# Side-chain changes in a minibinder against zebrafish SUMO1

A tyrosine on a β-strand, with aliphatic side chains nearby and charged residues around them, marked the site studied on small ubiquitin-related modifier 1 (SUMO1) from Danio rerio. The binder was a 64-residue helical minibinder that met this surface mainly through its second helix. All structures and binding outcomes were computational estimates, and none was measured.

Target sequence: MSDTETKPSSDGGEKKDGEYIKLKVIGQDNSEIHFKVKMTTHLKKLKESYSQRQGVPVNSLRFLFEGQRITDNLTPKELGMEDEDVIEVYQEQTGG

Starting binder sequence: NSLKKKALKIRKAIAYILKEIVEIIFMELINYLLKKGASKKEITDAYIIKIKIMDPLYDIMDEQ

Modelled complex:
């Protein structure tokens, strides 16, 4: 159940402006949270939203796409993401 | 003591190599599952298993 209501859909999606894809964020606790994001939007808010739902600081988590770390300013377009792609979440060791 | 520090460096290097190997094998597994027509749930379950395998490797690589 992903009830992130932070992105209002455009009026029926007839235009490509604001293209959205669905990303699946999966962690070792069997969580799977879905986010709809624009191809051109920085992924910072996705990372923050996931961390907030998990109740942990965002800096305690590592977000990877195909082995590549997702930094705050990367976009789905720059990472080559497509609809239904998976983001893997791991624990960072910096927050003892 | 220095023997424990050297052992830690070796374990970190091994964990990194294993992490790279798991990434390669897992991508082949996903390609095979998609070719076979696996369901979305089967694909998600494979990622969960991968994450559980990889998490201790990342722990070792980040240990001080």
């Amino acid at each position: 159940m992903s009830d992130t209501e932070t992105k209002p859909s455009s009026d029926g999606g007839e235009k490509k402006d604001g293209e959205y894809i669905k990303l699946k964020v999966i962690g070792q606790d069997n969580s799977e949270i879905h986010f709809k994001v624009k191809m051109t939007t920085h992924l910072k808010k996705l990372k923050e939203s996931y961390s907030q739902r998990q109740g942990v600081p965002v800096n305690s988590l590592r977000f990877l796409f195909e082995g590549q770390r997702i930094t705050d300013n990367l976009t789905p377009k720059e990472l080559g993401m497509e609809d239904e792609d998976v983001i893997e979440v791991y624990q960072e060791q910096t927050g003892g | 003591n220095s023997l424990k520090k050297k052992a830690l460096k070796i374990r970190k290097a091994i964990a990194y190599i294993l992490k790279e190997i798991v990434e390669i094998i897992f991508m082949e597994l996903i390609n095979y599952l998609l070719k076979k027509g696996a369901s979305k749930k089967e694909i998600t379950d494979a990622y969960i298993i991968k994450i559980k395998i990889m998490d201790p490797l990342y722990d070792i690589m980040d240990e001080q």

Each mutant carried one change and was compared with the running best, the top-ranked design up to that point.

## I48K

Binder Ile48, in helix 2, rested against Ile26 and Asn30 of the target. With the starting design as the baseline, I48K greatly raised predicted affinity and was carried forward. Lys48 stayed against Asn30 and formed a salt bridge with target Glu32, while both it and binder Thr44 lost contact with Ile26. A long polar side chain probably suited the neighbouring amide and carboxylate better than a branched hydrocarbon did.

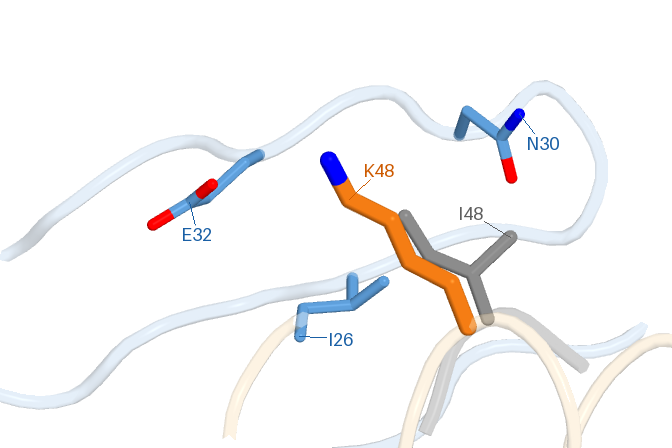
I48K is shown with the old side chain in gray, the new one in orange, and target Ile26, Asn30 and Glu32 in blue. Each close-up shows one of several predicted models, with close polar atoms joined by dashes; only those that persist from model to model count as bonds in the text.

## L34K

Leu34, in binder helix 1, had no consistent contact with the target. Predicted binding by the L34K mutant surpassed that of the running best, and the change was kept. Lys34 only grazed target Asp85, but binder Glu23 gained a hydrogen bond to the backbone of target Gly67, and binder Lys48 settled against target Ile26. Attraction to the acidic surface or a small shift in docking may have contributed.

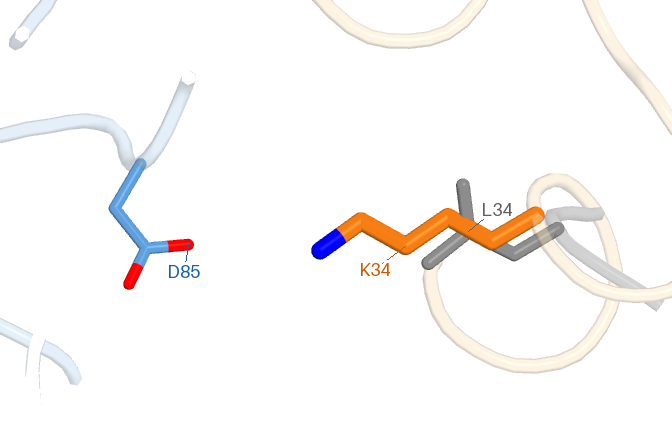
L34K is shown with target Asp85.

## D55A

Binder Asp55, in helix 2, lay against target Gln28. The D55A change strengthened modelled binding and joined the running best. Ala55 retained Gln28 and also met target Tyr90. Because a carboxylate is costly to remove from water without a compensating partner, an uncharged side chain plausibly fitted better beside the aromatic ring.

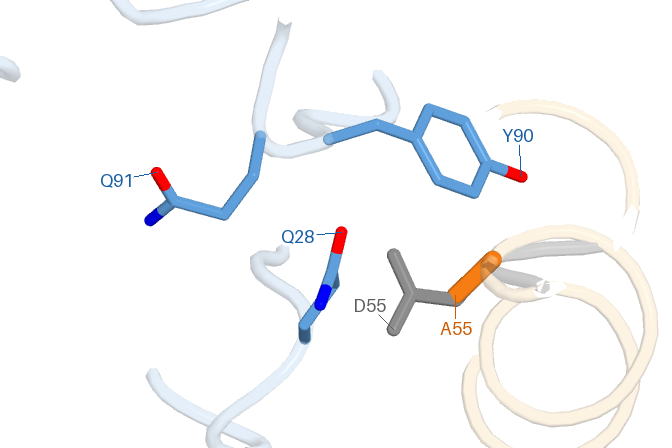
D55A is shown with target Gln28, Tyr90 and Gln91.

## E23N

Glu23, in binder helix 1, hydrogen-bonded to the backbone of target Gly67 but sat near the like charge of target Glu88. For E23N, the predicted outcome was essentially no change in affinity, so glutamate stayed. The shorter Asn23 only brushed target Glu66 and Gly67. Relief from repulsion may have offset the lost hydrogen bond.

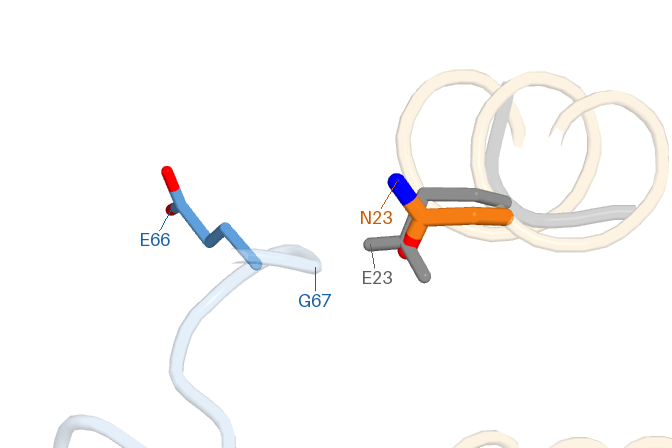
E23N is shown with target Glu66 and Gly67.

## K52L

Binder Lys52, in helix 2, had hydrogen-bonded to target Asn30 in the starting design but scarcely reached it in the running best. K52L kept computed affinity about the same and was not adopted. Leu52 found no lasting partner, suggesting that this position contributed little to the interface.

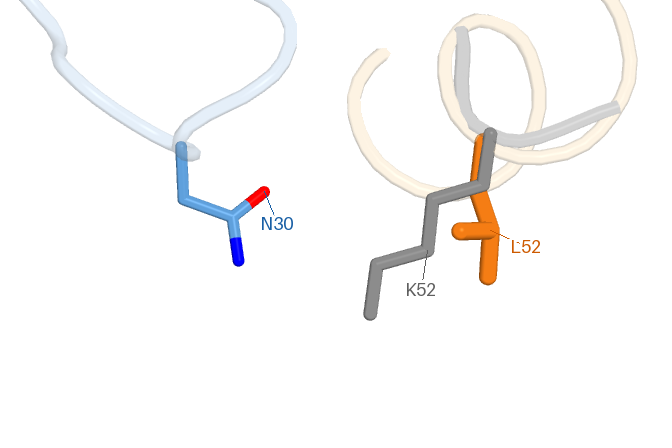
K52L is shown with target Asn30.

## K48Q

In the running best, Lys48 of binder helix 2 contacted target Ile26 and Asn30, although its salt bridge to Glu32 was no longer evident. K48Q held predicted affinity at baseline, and lysine was retained. Gln48 kept only the Asn30 contact. Since a neutral amide served about as well, the earlier advantage over isoleucine probably reflected polarity or shape more than positive charge.

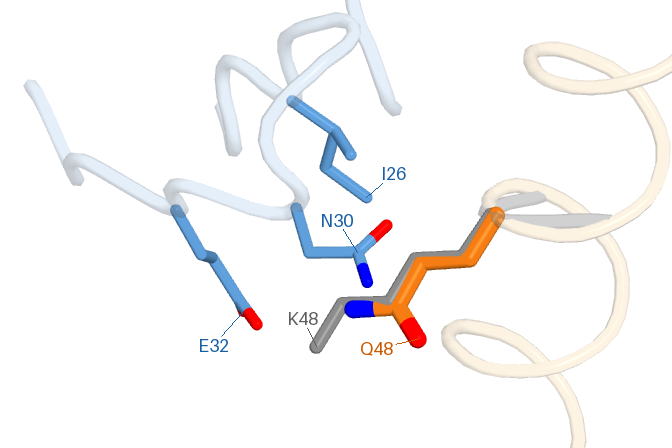
K48Q is shown with target Ile26, Asn30 and Glu32.

## K50R

Binder Lys50, in helix 2, lay along target Glu88 and formed a salt bridge with it. Modelled binding by the K50R mutant trailed far behind that of the running best, and the change was discarded. Arg50 preserved both interactions, but binder Glu23 lost its hydrogen bond to target Gly67, and the like-charge approaches of binder Glu23 to target Glu88 and binder Lys40 to target Lys22 disappeared. The bulkier guanidinium group may have displaced the binder, though these contacts did not explain so large a loss.

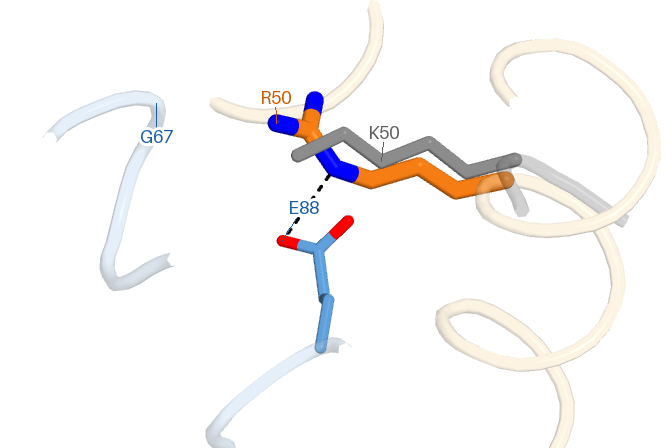
K50R is shown with target Gly67 and Glu88.

## M27H

Met27, in binder helix 1, leaned on Glu66 in a target loop. M27H left predicted binding much as it was and was not taken forward. His27 made no persistent contact with the target, which implied that the methionine contact had been worth little.

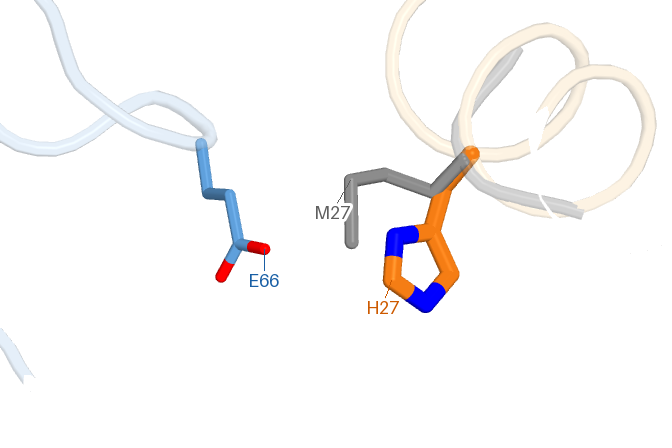
M27H is shown with target Glu66.

## D62L

Binder Asp62, near the end of helix 2, formed a salt bridge with target Arg62 and rested against target Gln93, hydrogen-bonding to its backbone. The prediction for D62L was a large loss of affinity, so aspartate remained. Leu62 touched target Glu92 instead, and binder Lys48 lost contact with target Asn30. The likely cause was that a hydrocarbon could neither pair with arginine nor accept a hydrogen bond.

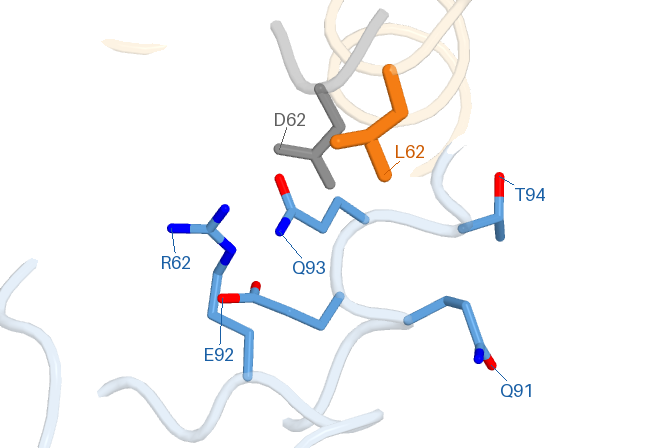
D62L is shown with target Arg62, Gln91, Glu92, Gln93 and Thr94.

## D59N

Asp59, in binder helix 2, made only glancing contact with target Gln91. Exchanging acid for amide in D59N kept expected affinity roughly unchanged, and the running best stood. Asn59 touched Gln91 just as lightly, so the negative charge appeared to matter little here.

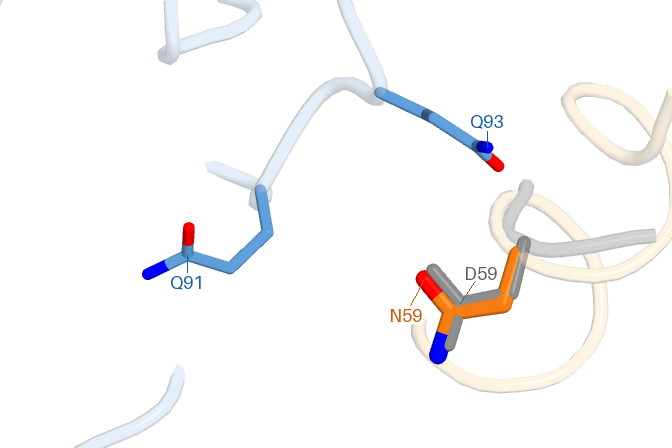
D59N is shown with target Gln91 and Gln93.

## M27E

M27E placed an acid in binder helix 1 where methionine had contacted target Glu66. Relative to the running best, predicted affinity stayed at baseline, and methionine was kept. Glu27 had no stable target contact. It may have avoided repulsion from Glu66 by facing the solvent.

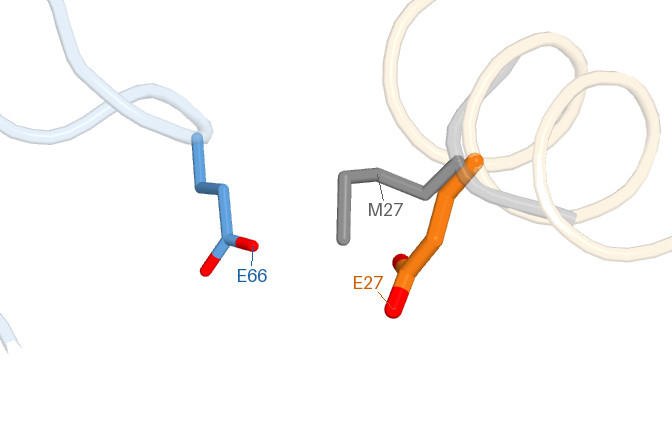
M27E is shown with target Glu66.

## E23Q

E23Q neutralized the helix 1 glutamate that bonded to the backbone of target Gly67 and lay near target Glu88. Computed binding by this mutant resembled that of the running best, which was retained. Gln23 hydrogen-bonded to the backbone of target Glu66 instead. Together with E23N, this suggested that neither the charge nor the particular backbone bond was essential.

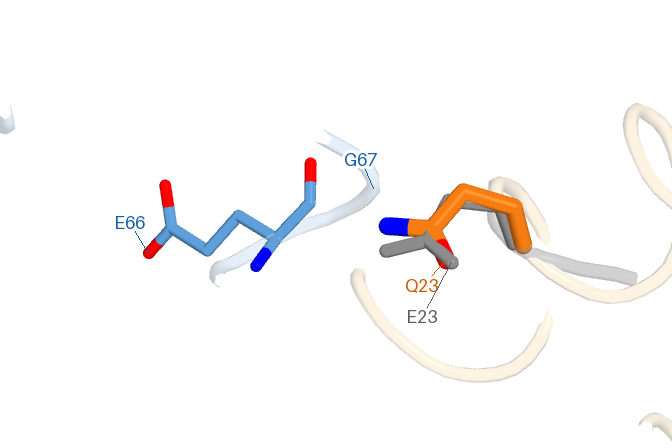
E23Q is shown with target Glu66 and Gly67.

## Y58V

Binder Tyr58, in helix 2, lay across Arg62, Leu64 and Tyr90 on the target's strands. Y58V sharply weakened predicted binding and was rejected. Val58 still reached Arg62 and Tyr90 but not Leu64, and binder Asp62 lost its hydrogen bond to the backbone of target Gln93. The small branched side chain probably could not cover the surface spanned by the ring, which may also have positioned the end of the helix.

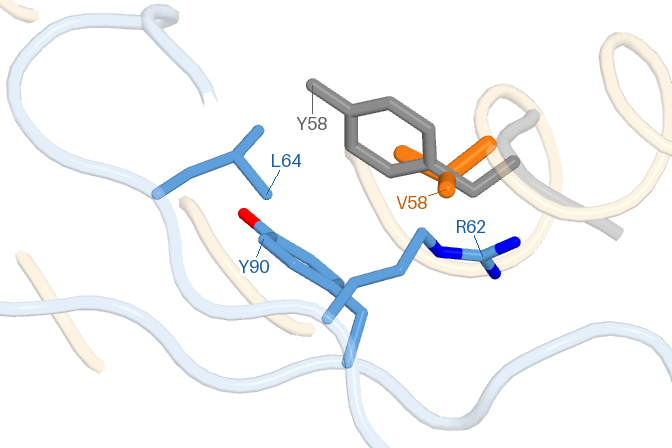
Y58V is shown with target Arg62, Leu64 and Tyr90.

## A55Q

Ala55, in binder helix 2, sat against target Gln28 and Tyr90. For A55Q, no appreciable change in affinity was predicted, and alanine stayed. Gln55 kept those contacts and extended to target Gln91, hydrogen-bonding to its backbone. The cost of ordering a flexible side chain may have cancelled that gain. Since a larger residue fitted, alanine's advantage over aspartate more likely came from losing the charge than from being small.

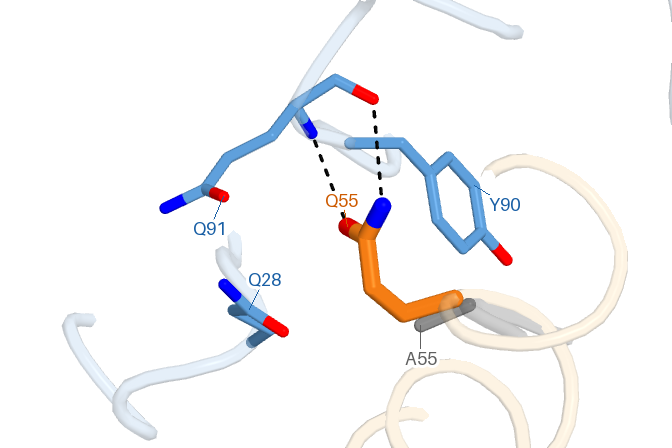
A55Q is shown with target Gln28, Tyr90 and Gln91.

## K52R

K52R enlarged the basic side chain in binder helix 2 that skimmed target Asn30. The change left modelled affinity about level and was set aside. Arg52 likewise only grazed Asn30, consistent with a peripheral position that accepted lysine, leucine or arginine.

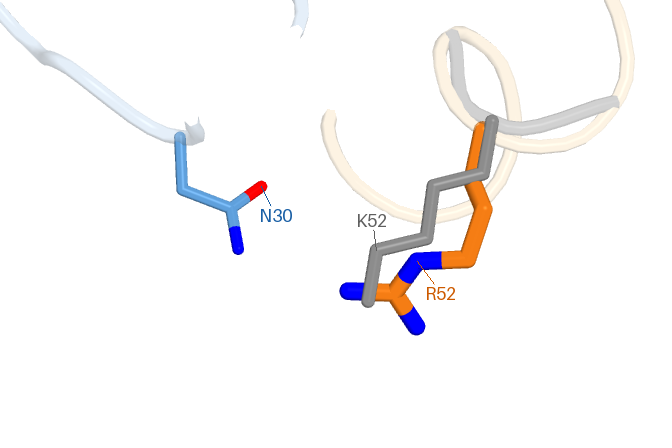
K52R is shown with target Asn30.

## D59S

D59S put a small hydroxyl side chain in binder helix 2 where aspartate had brushed target Gln91. Against the running best, expected affinity remained at baseline, and the change was not kept. Ser59 lightly touched target Gln93 instead, apparently trading one marginal contact for another.

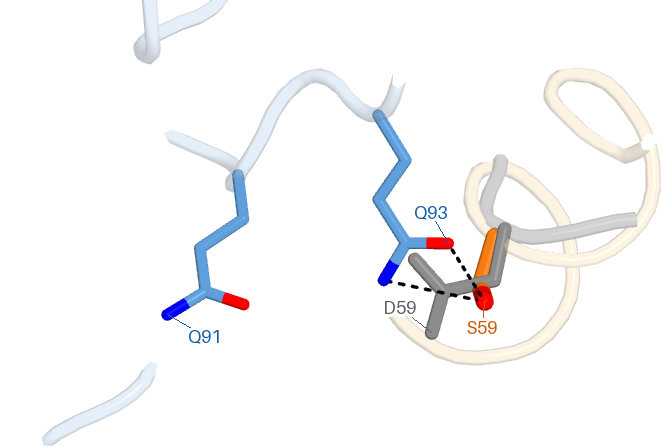
D59S is shown with target Gln91 and Gln93.

## M27K

M27K introduced a positive charge in binder helix 1 in place of the methionine lying against target Glu66. Predicted binding by the mutant was similar to that of the running best, so methionine remained. Lys27 formed a salt bridge with Glu66. Exposed ion pairs compete with hydration, which could explain why this one brought no evident benefit.

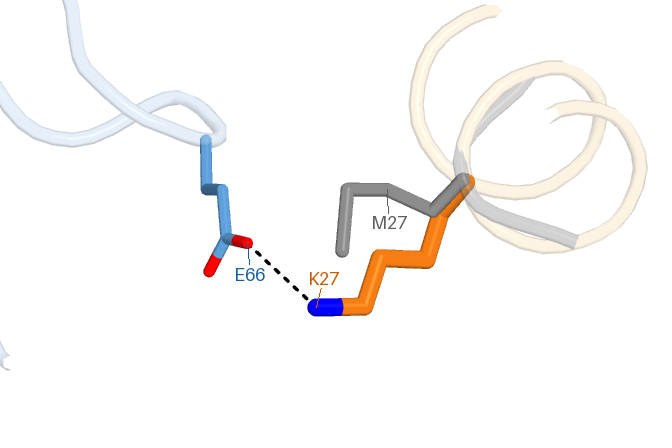
M27K is shown with target Glu66.

## D62E

D62E added a methylene group to the helix 2 aspartate that paired with target Arg62 and bonded to the backbone of target Gln93. The change weakened computed binding and was not adopted. Glu62 kept those interactions, and binder Asp59 gained a hydrogen bond to Gln93, but the longer acid came close to target Glu92. Repulsion there, perhaps with the added flexibility, probably accounted for the loss.

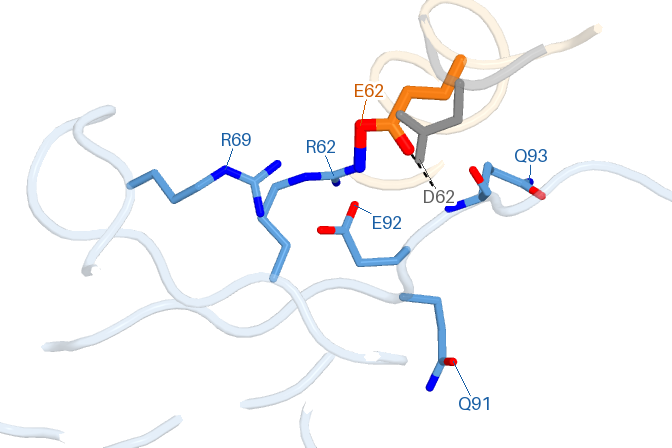
D62E is shown with target Arg62, Arg69, Gln91, Glu92 and Gln93.

## The design combining I48K, L34K and D55A

The best design overall carried I48K, L34K and D55A. Its predicted binding far exceeded that of the starting design, and its interface was modelled with confidence.

Best binder sequence: NSLKKKALKIRKAIAYILKEIVEIIFMELINYLKKKGASKKEITDAYKIKIKIMAPLYDIMDEQ

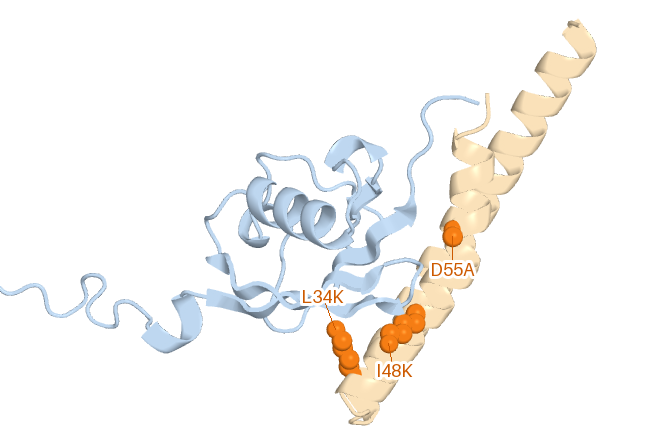
The whole complex is shown with the target in pale blue, the binder in pale orange, and the side chains changed by L34K, I48K and D55A as orange spheres.

## What the predictions favored

The predictions favored a helix laid across the target's strands, with nonpolar contacts centred on target Tyr90. Binder Ile51, Met54, Ala55 and Tyr58 gathered around that ring, while binder Tyr47 covered target Val86 and Glu88, and binder Lys40 paired with target Glu84. Binder positions 40, 47, 51 and 54 were not varied, so their importance could be inferred only from their contacts.

Around this core, the binder did better with lysine or glutamine than with isoleucine at 48, with lysine than with leucine at 34, and with uncharged alanine or glutamine than with aspartate at 55. Positions 23, 27, 52 and 59 tolerated every replacement tried, and an added hydrogen bond or salt bridge did not necessarily improve predicted affinity.

The most demanding binder positions tested were 50, 58 and 62. The predictions favored lysine at 50 against target Glu88, a broad aromatic side chain at 58 reaching target Leu64, and a short acid at 62 engaging target Arg62 and the Gln93 backbone. They argued against shrinking the ring to valine or making the acid hydrophobic, and even against the conservative choices of arginine at 50 and glutamate at 62.